Biochemist: What surface of the target does the binder cover?

Structural biologist: The target is the growth inhibitor PemK, from Sphingomonadaceae. A 91-residue minibinder lays its first two helices across a PemK helix and the neighboring strands and loops, a mix of nonpolar and charged groups. All structures and binding outcomes here are computed predictions, not experimental measurements.

Biochemist: The target sequence is: MPPPEPGDVINYIYLFAHEAAAGRDEGVKERPVLVIASDAMGVAVVPITTKGEARSSRSDRIPDPVARAMGLPRAGESHVVVNDVNDFDWRGHDVIDLKTGSFLYGRCPPTYFQKIVRAVQASAALITDRR

The starting binder is: NEEEKERRKQKLRLLRLLLRNYLKKVKSGRATEEDRENVIEILKYIEKLSGGKDPEELEKVMEALRKSISKEKFEYAVKKLIEIAEKLEKE

Structure prediction before any mutation:
Amino acid sequence: MPPPEPGDVINYIYLFAHEAAAGRDEGVKERPVLVIASDAMGVAVVPITTKGEARSSRSDRIPDPVARAMGLPRAGESHVVVNDVNDFDWRGHDVIDLKTGSFLYGRCPPTYFQKIVRAVQASAALITDRR
Amino acid sequence: NEEEKERRKQKLRLLRLLLRNYLKKVKSGRATEEDRENVIEILKYIEKLSGGKDPEELEKVMEALRKSISKEKFEYAVKKLIEIAEKLEKE
């Protein structure tokens, strides 16, 4: 199975940097994440959260049409967190299939994807190595 | 301190992964002017993280990016930045 492409939205058990700093080595639950970089040897993702989860982080509210294209179940309440990154080797234990049998939610439209990539590049992102 | 060194390595690793994606776009002929601007921003972060080491090499990359109408110059710049980021990551 090939790794995802940048812009893909996948189902992943994400570990936030503050959780890792508190001593956790596993994410709490599966959630949609945006693939921002993908090499044959590594994948970097940022988490998609609801409004309440995003309040203490640097985040961007996902416009409703974009969230629908991304396959997100809560289009009006979704945010991308741009200053928290997980980095892992494909595929690993944390990529979880949806009930459809695929791990893929959808794909981020290119214009919005470029905005998020620029925001991640500009941020003081904390990067958690999941290898 | 050790925490700062680890954060620097993590940032360089992320920048290297992003550069590999840009290289794929350049090689396939899909790179855009916006991609060039993003690579220039990555160069600026690498300059900051380098602490001023090897300024001539980074200046050559910046010149290639500023003048890169051609696929060849853009590809050279991205490959060189990957190499520099890899070296800095190991320090």

Each variant is made from the best design so far and compared with it. What happens with I42H, in the binder's second helix?

Structural biologist: Ile42 rests against the target's Gln121, and with histidine there the predicted affinity decreases. His42 hydrogen-bonds to Gln121, but the binder's Leu18 and Tyr22 lose their contacts with that residue. The new bond probably cannot repay the disturbed packing.

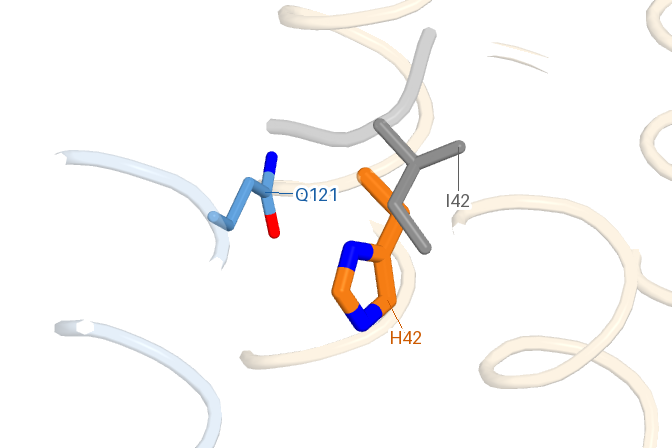
I42H beside the target's Gln121, with the old side chain gray, the new one orange and target residues blue. These views use one predicted model apiece and draw its polar contacts as dashes; some don't hold up in repeat predictions, and the text doesn't count them.

Biochemist: What about E37D, in the same helix?

Structural biologist: Glu37 forms a salt bridge with the target's Arg118. The modelled interaction is essentially unchanged. The shorter aspartate hardly reaches Arg118, suggesting that the bridge contributes little. Glu37 stays.

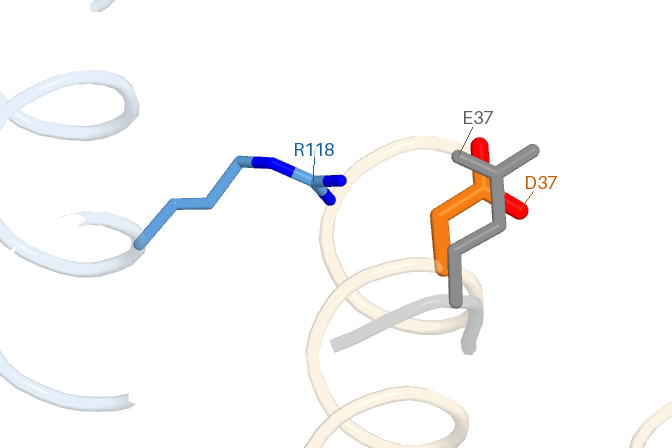
E37D near the target's Arg118.

Biochemist: And R7E with L18V, both in the first helix?

Structural biologist: Arg7 grazes the target's Leu126, while Leu18 packs against its Ala37 and Gln121. Predicted affinity decreases. Glu7 makes no lasting contact, Val18 only brushes the target, and the binder's Tyr22 loses its bond to Gln121. Valine may be too short, though the pair leaves the cause uncertain.

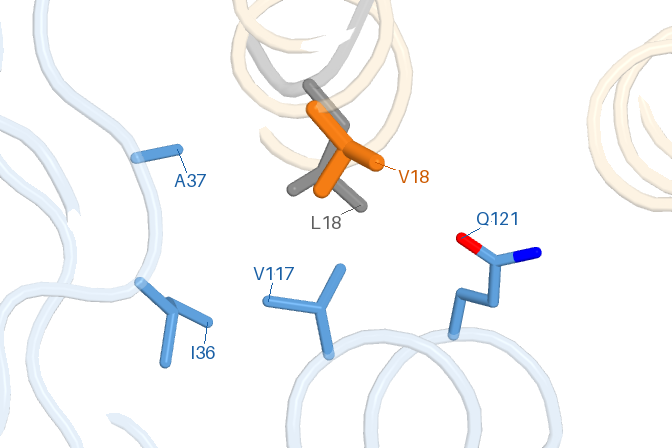
L18V among the target's Ile36, Ala37, Val117 and Gln121.

Biochemist: How does the binder fare with R13L and R20Y?

Structural biologist: Arg13 pairs with the target's Asp87 and Asp129, close to its like-charged Arg131, and Arg20 pairs with its Asp39. The modelled interaction gets weaker. Leu13 now touches the target's Ile127, and Tyr20 its Asp39 and Met41. That packing may not replace the lost salt bridges, but neither substitution can be blamed alone.

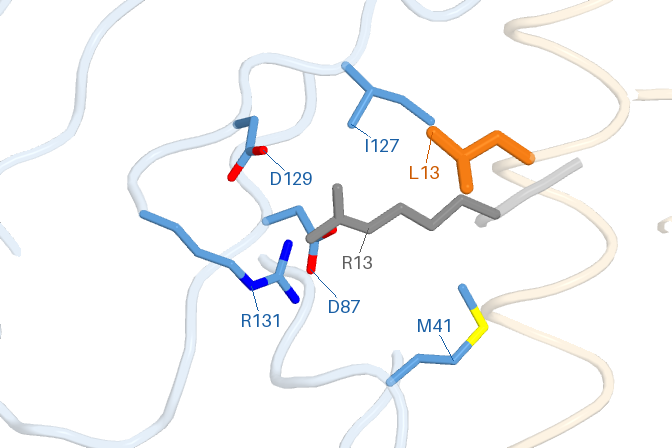
R13L with the target's Asp87, Ile127, Asp129 and Arg131.

Biochemist: What does Q10F do?

Structural biologist: Gln10, in the first helix, lies against the target's Ile127 and hydrogen-bonds to its backbone. Phenylalanine decreases the predicted affinity. The ring keeps the packing but cannot form that bond, which probably leaves a backbone group without its partner.

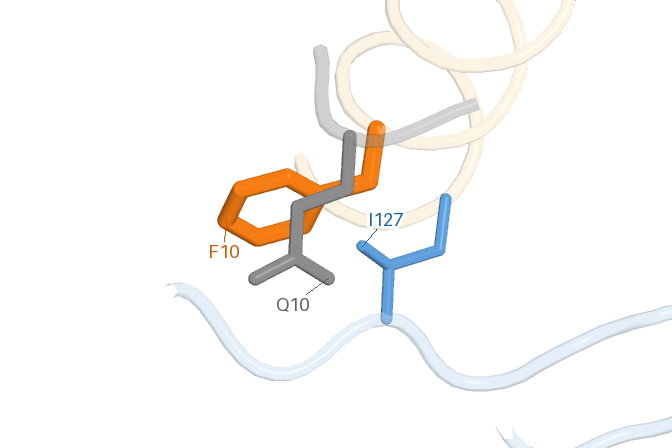
Q10F beside the target's Ile127.

Biochemist: And E41Q, in the second helix?

Structural biologist: Glu41 makes only glancing contact with the target's Gln121. Predicted affinity increases, and this becomes the best design so far. Gln41 hydrogen-bonds to the target's Gln121 and Arg118 backbone, while the binder's Lys24 gains a salt bridge to Asp39. An amide can donate hydrogen bonds where a carboxylate cannot, which likely suits this spot.

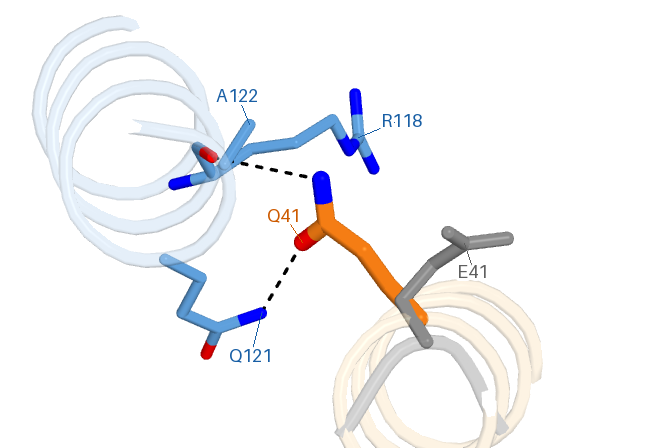
E41Q with the target's Arg118, Gln121 and Ala122.

Biochemist: What comes of R7E with Y45M?

Structural biologist: In this design, Arg7 leans on the target's Leu126, and Tyr45, in the second helix, skims its Gln121 to Ser123. The modelled interaction stays about as strong. Glu7 has no stable contact and Met45 scarcely meets Gln121. The binder's Lys11 loses backbone bonds while its Arg13 gains a salt bridge to the target's Asp89, so the changes may balance. Neither substitution is kept.

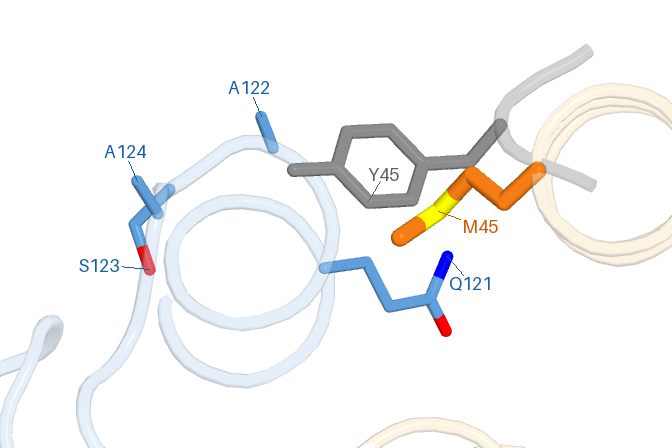
Y45M near the target's Gln121, Ala122 and Ser123.

Biochemist: What about R13W by itself?

Structural biologist: Here Arg13 pairs with the target's Asp87, bonds to its Met41 backbone and touches Met41 and Arg131. Predicted affinity decreases sharply. Trp13 packs on Met41 and Asp87 without those polar links, and the binder's Asn21 and Lys24 lose theirs to the target's Ser38 and Asp39. The bulky ring may shift how the helix sits.

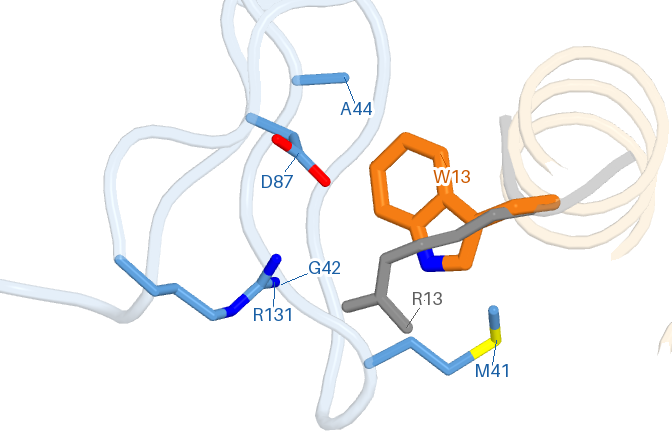
R13W among the target's Met41, Asp87 and Arg131.

Biochemist: And L14Y together with R20N?

Structural biologist: Leu14 sits on the target's Val85 and Ile127; Arg20 touches its Met41 and pairs with its Asp39. The modelled interaction gets much weaker. Tyr14 additionally reaches the target's Ile36 and Ala44, Asn20 trades the salt bridge for a bond to the Ser38 backbone, and the binder's Lys11 loses its backbone bonds. Crowding by tyrosine, the lost charge, or both could be responsible.

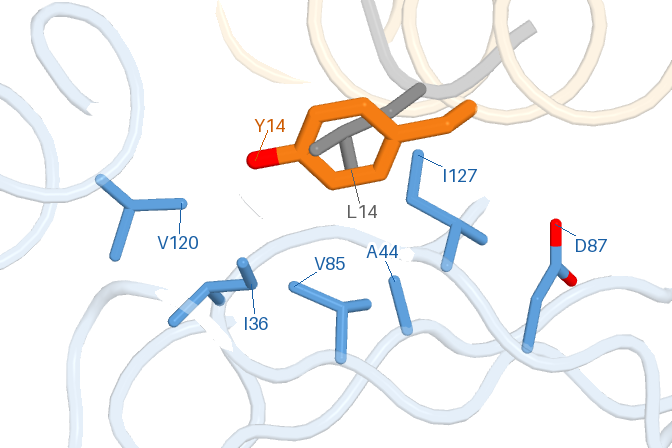
L14Y among the target's Ile36, Ala44, Val85 and Ile127.

Biochemist: What happens with L15F and I69P?

Structural biologist: Neither Leu15, in the first helix, nor Ile69, in a loop, keeps steady contact with the target. The pair increases predicted affinity, and both are carried forward. Phe15 reaches the target's Gln121, the binder's Gln41 packs there too, and Pro69 stays out of the interface. The ring may add useful surface and proline may stiffen the loop, but their shares cannot be separated.

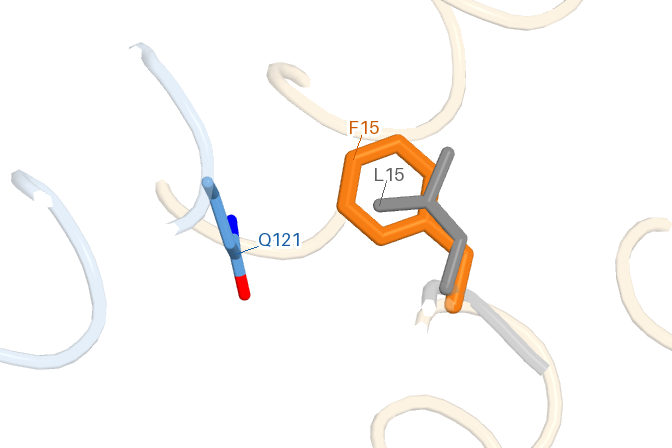
L15F beside the target's Gln121.

Biochemist: How about Q10K with L18F?

Structural biologist: Gln10 now just packs on the target's Ile127, and Leu18 on its Ala37 and Gln121. The modelled interaction gets stronger, making this the best design so far. Lys10 bonds to the Ile127 backbone, while Phe18 extends its position's contacts to the target's Ile36 and Val117. A restored hydrogen bond and a better-filled nonpolar patch could both contribute.

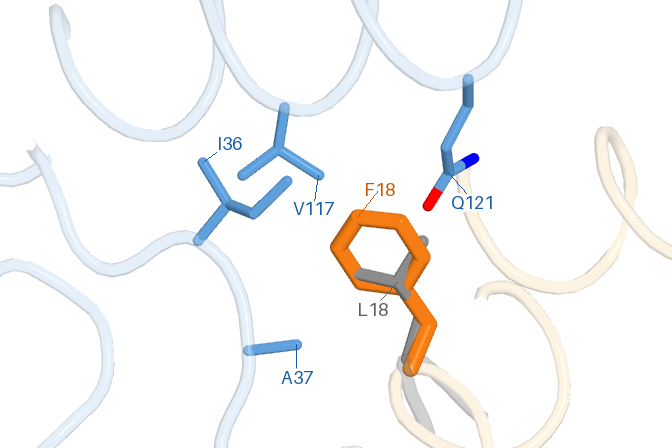
L18F among the target's Ile36, Ala37, Val117 and Gln121.

Biochemist: What does R13Q do in that design?

Structural biologist: Arg13 now pairs with the target's Asp129, still near its Arg131. Predicted affinity hardly moves, although Gln13 holds no steady contact. Losing an attraction may be offset by losing a repulsion. Arginine is retained, but its charge seems dispensable in this design.

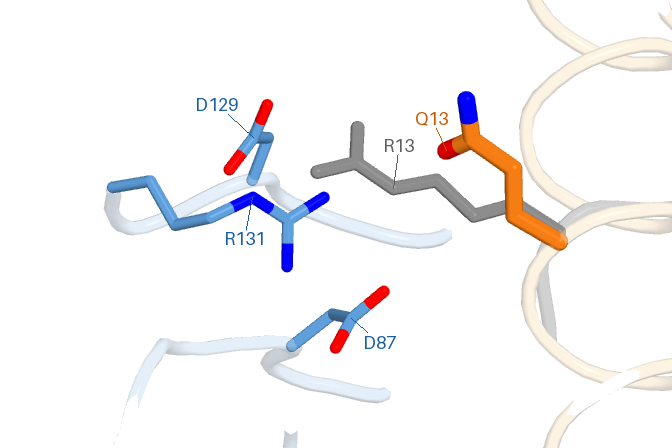
R13Q near the target's Asp87, Asp129 and Arg131.

Biochemist: And F18Q?

Structural biologist: Phe18 spans the target's Ile36, Ala37, Val117 and Gln121. With glutamine, the modelled interaction gets weaker. Gln18 keeps only Ala37, and the binder's Phe15, Tyr22 and Asn38 each lose a contact with Gln121. A nonpolar side chain here apparently both fills the patch and supports its neighbors.

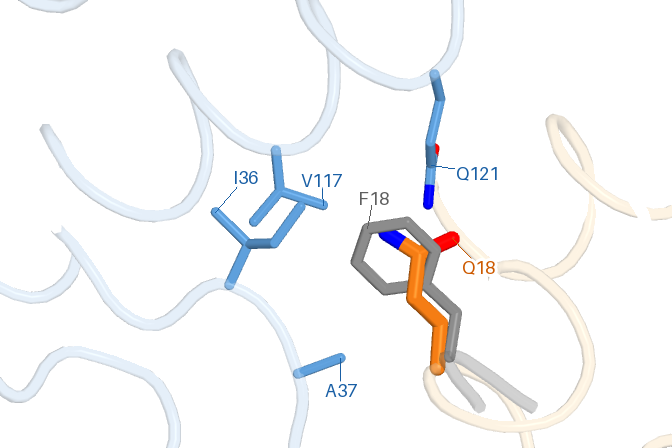
F18Q with the target's Ile36, Ala37, Val117 and Gln121.

Biochemist: What about combining R13Y and F18K?

Structural biologist: These replace the arginine paired with the target's Asp129 and the ring on that same patch. Predicted affinity decreases greatly. The binder has no reliable placement, so new contacts cannot be described. A charge on nonpolar surface and a bulky ring at binder position 13 are both plausible causes.

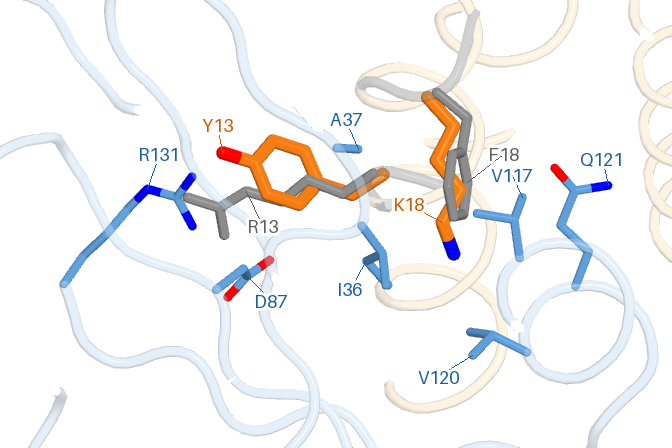
F18K and R13Y, with the variant laid onto the earlier design's pose, near the target's Ile36, Asp87, Val117 and Arg131.

Biochemist: And R13Q with L17Q?

Structural biologist: Arg13 has its bridge to the target's Asp129, and Leu17, a helical turn along, nestles against the target's Ala37, Ser38, Asp39, Gly42 and Val43. The modelled interaction gets far weaker. The binder adopts a different pose, with Gln17 against the target's Gln121 and Gln13 making no consistent contact. Since R13Q alone changes little, the likely cause is losing Leu17 as a nonpolar anchor.

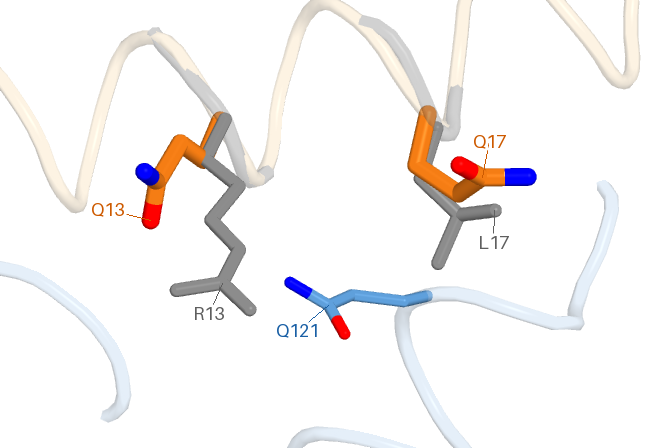
L17Q and R13Q, with the old binder laid onto the new pose, and the target's Gln121.

Biochemist: What does N38L do, in the second helix?

Structural biologist: Asn38 hydrogen-bonds to the target's Gln114 and Arg118, and through its backbone to Gln121. Predicted affinity increases, so the substitution is kept. Leu38 gives up the side-chain bonds, keeps the backbone one, and packs against the target's Val117, Arg118 and Gln121. Covering valine and the carbon stems of those polar residues is probably worth more than bonds that compete with water.

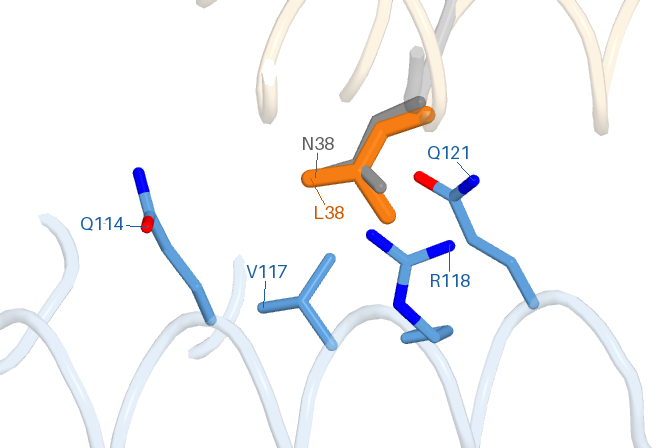
N38L among the target's Gln114, Val117, Arg118 and Gln121.

Biochemist: And L58T?

Structural biologist: Leu58, in the third helix, has no regular contact with the target. The modelled interaction is much the same. Thr58 makes none either, which probably explains the indifference, and leucine stays.

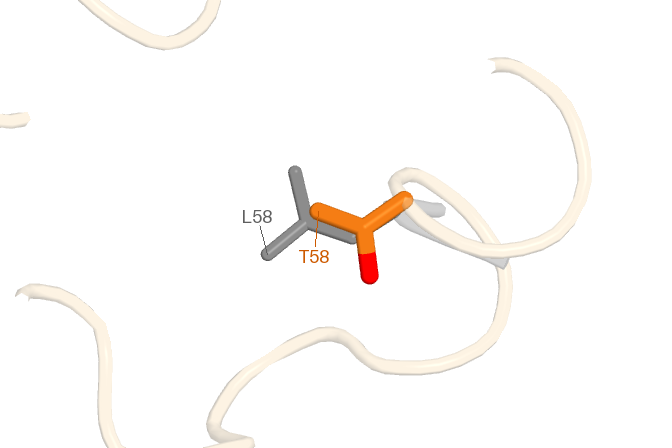
L58T, with no target residue close enough to be drawn.

Biochemist: Which design is best overall?

Structural biologist: The one carrying Q10K, L15F, L18F, N38L, E41Q and I69P. Its predicted affinity is far higher than the starting binder's, and its interface is modelled with confidence.

Its sequence is: NEEEKERRKKKLRLFRLFLRNYLKKVKSGRATEEDRELVIQILKYIEKLSGGKDPEELEKVMEALRKSPSKEKFEYAVKKLIEIAEKLEKE

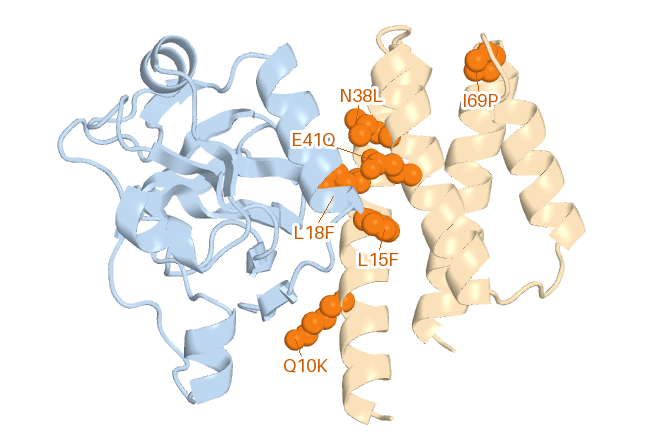
The final complex, with the target pale blue, the binder pale orange and side chains that differ from the start as orange spheres.

Biochemist: So what does this target want from a binder?

Structural biologist: The predictions favor a nonpolar center: the binder's Leu17 against the target's Ala37 and Val43, Phe18 over its Ile36 and Val117, and Leu38 along its Val117 and Arg118. The target's Gln121 is a hub, with the binder's Phe15 and Ile42 packed against it and Tyr22 and Gln41 hydrogen-bonded to it.

Around that center, they favor donors for the target's backbone: lysine or glutamine at binder position 10, beside Ile127, and glutamine rather than glutamate at 41. The binder's Leu14 on Ile127 and Arg20 opposite Asp39 look worth keeping, although each is only replaced as part of a pair. The salt bridges from binder positions 13 and 37 seem less important.

The predictions disfavor phenylalanine at binder position 10, tryptophan at 13, histidine at 42, and polar side chains at 18 and probably 17. Extra contacts alone are not enough, especially when they cost the neighboring residues theirs.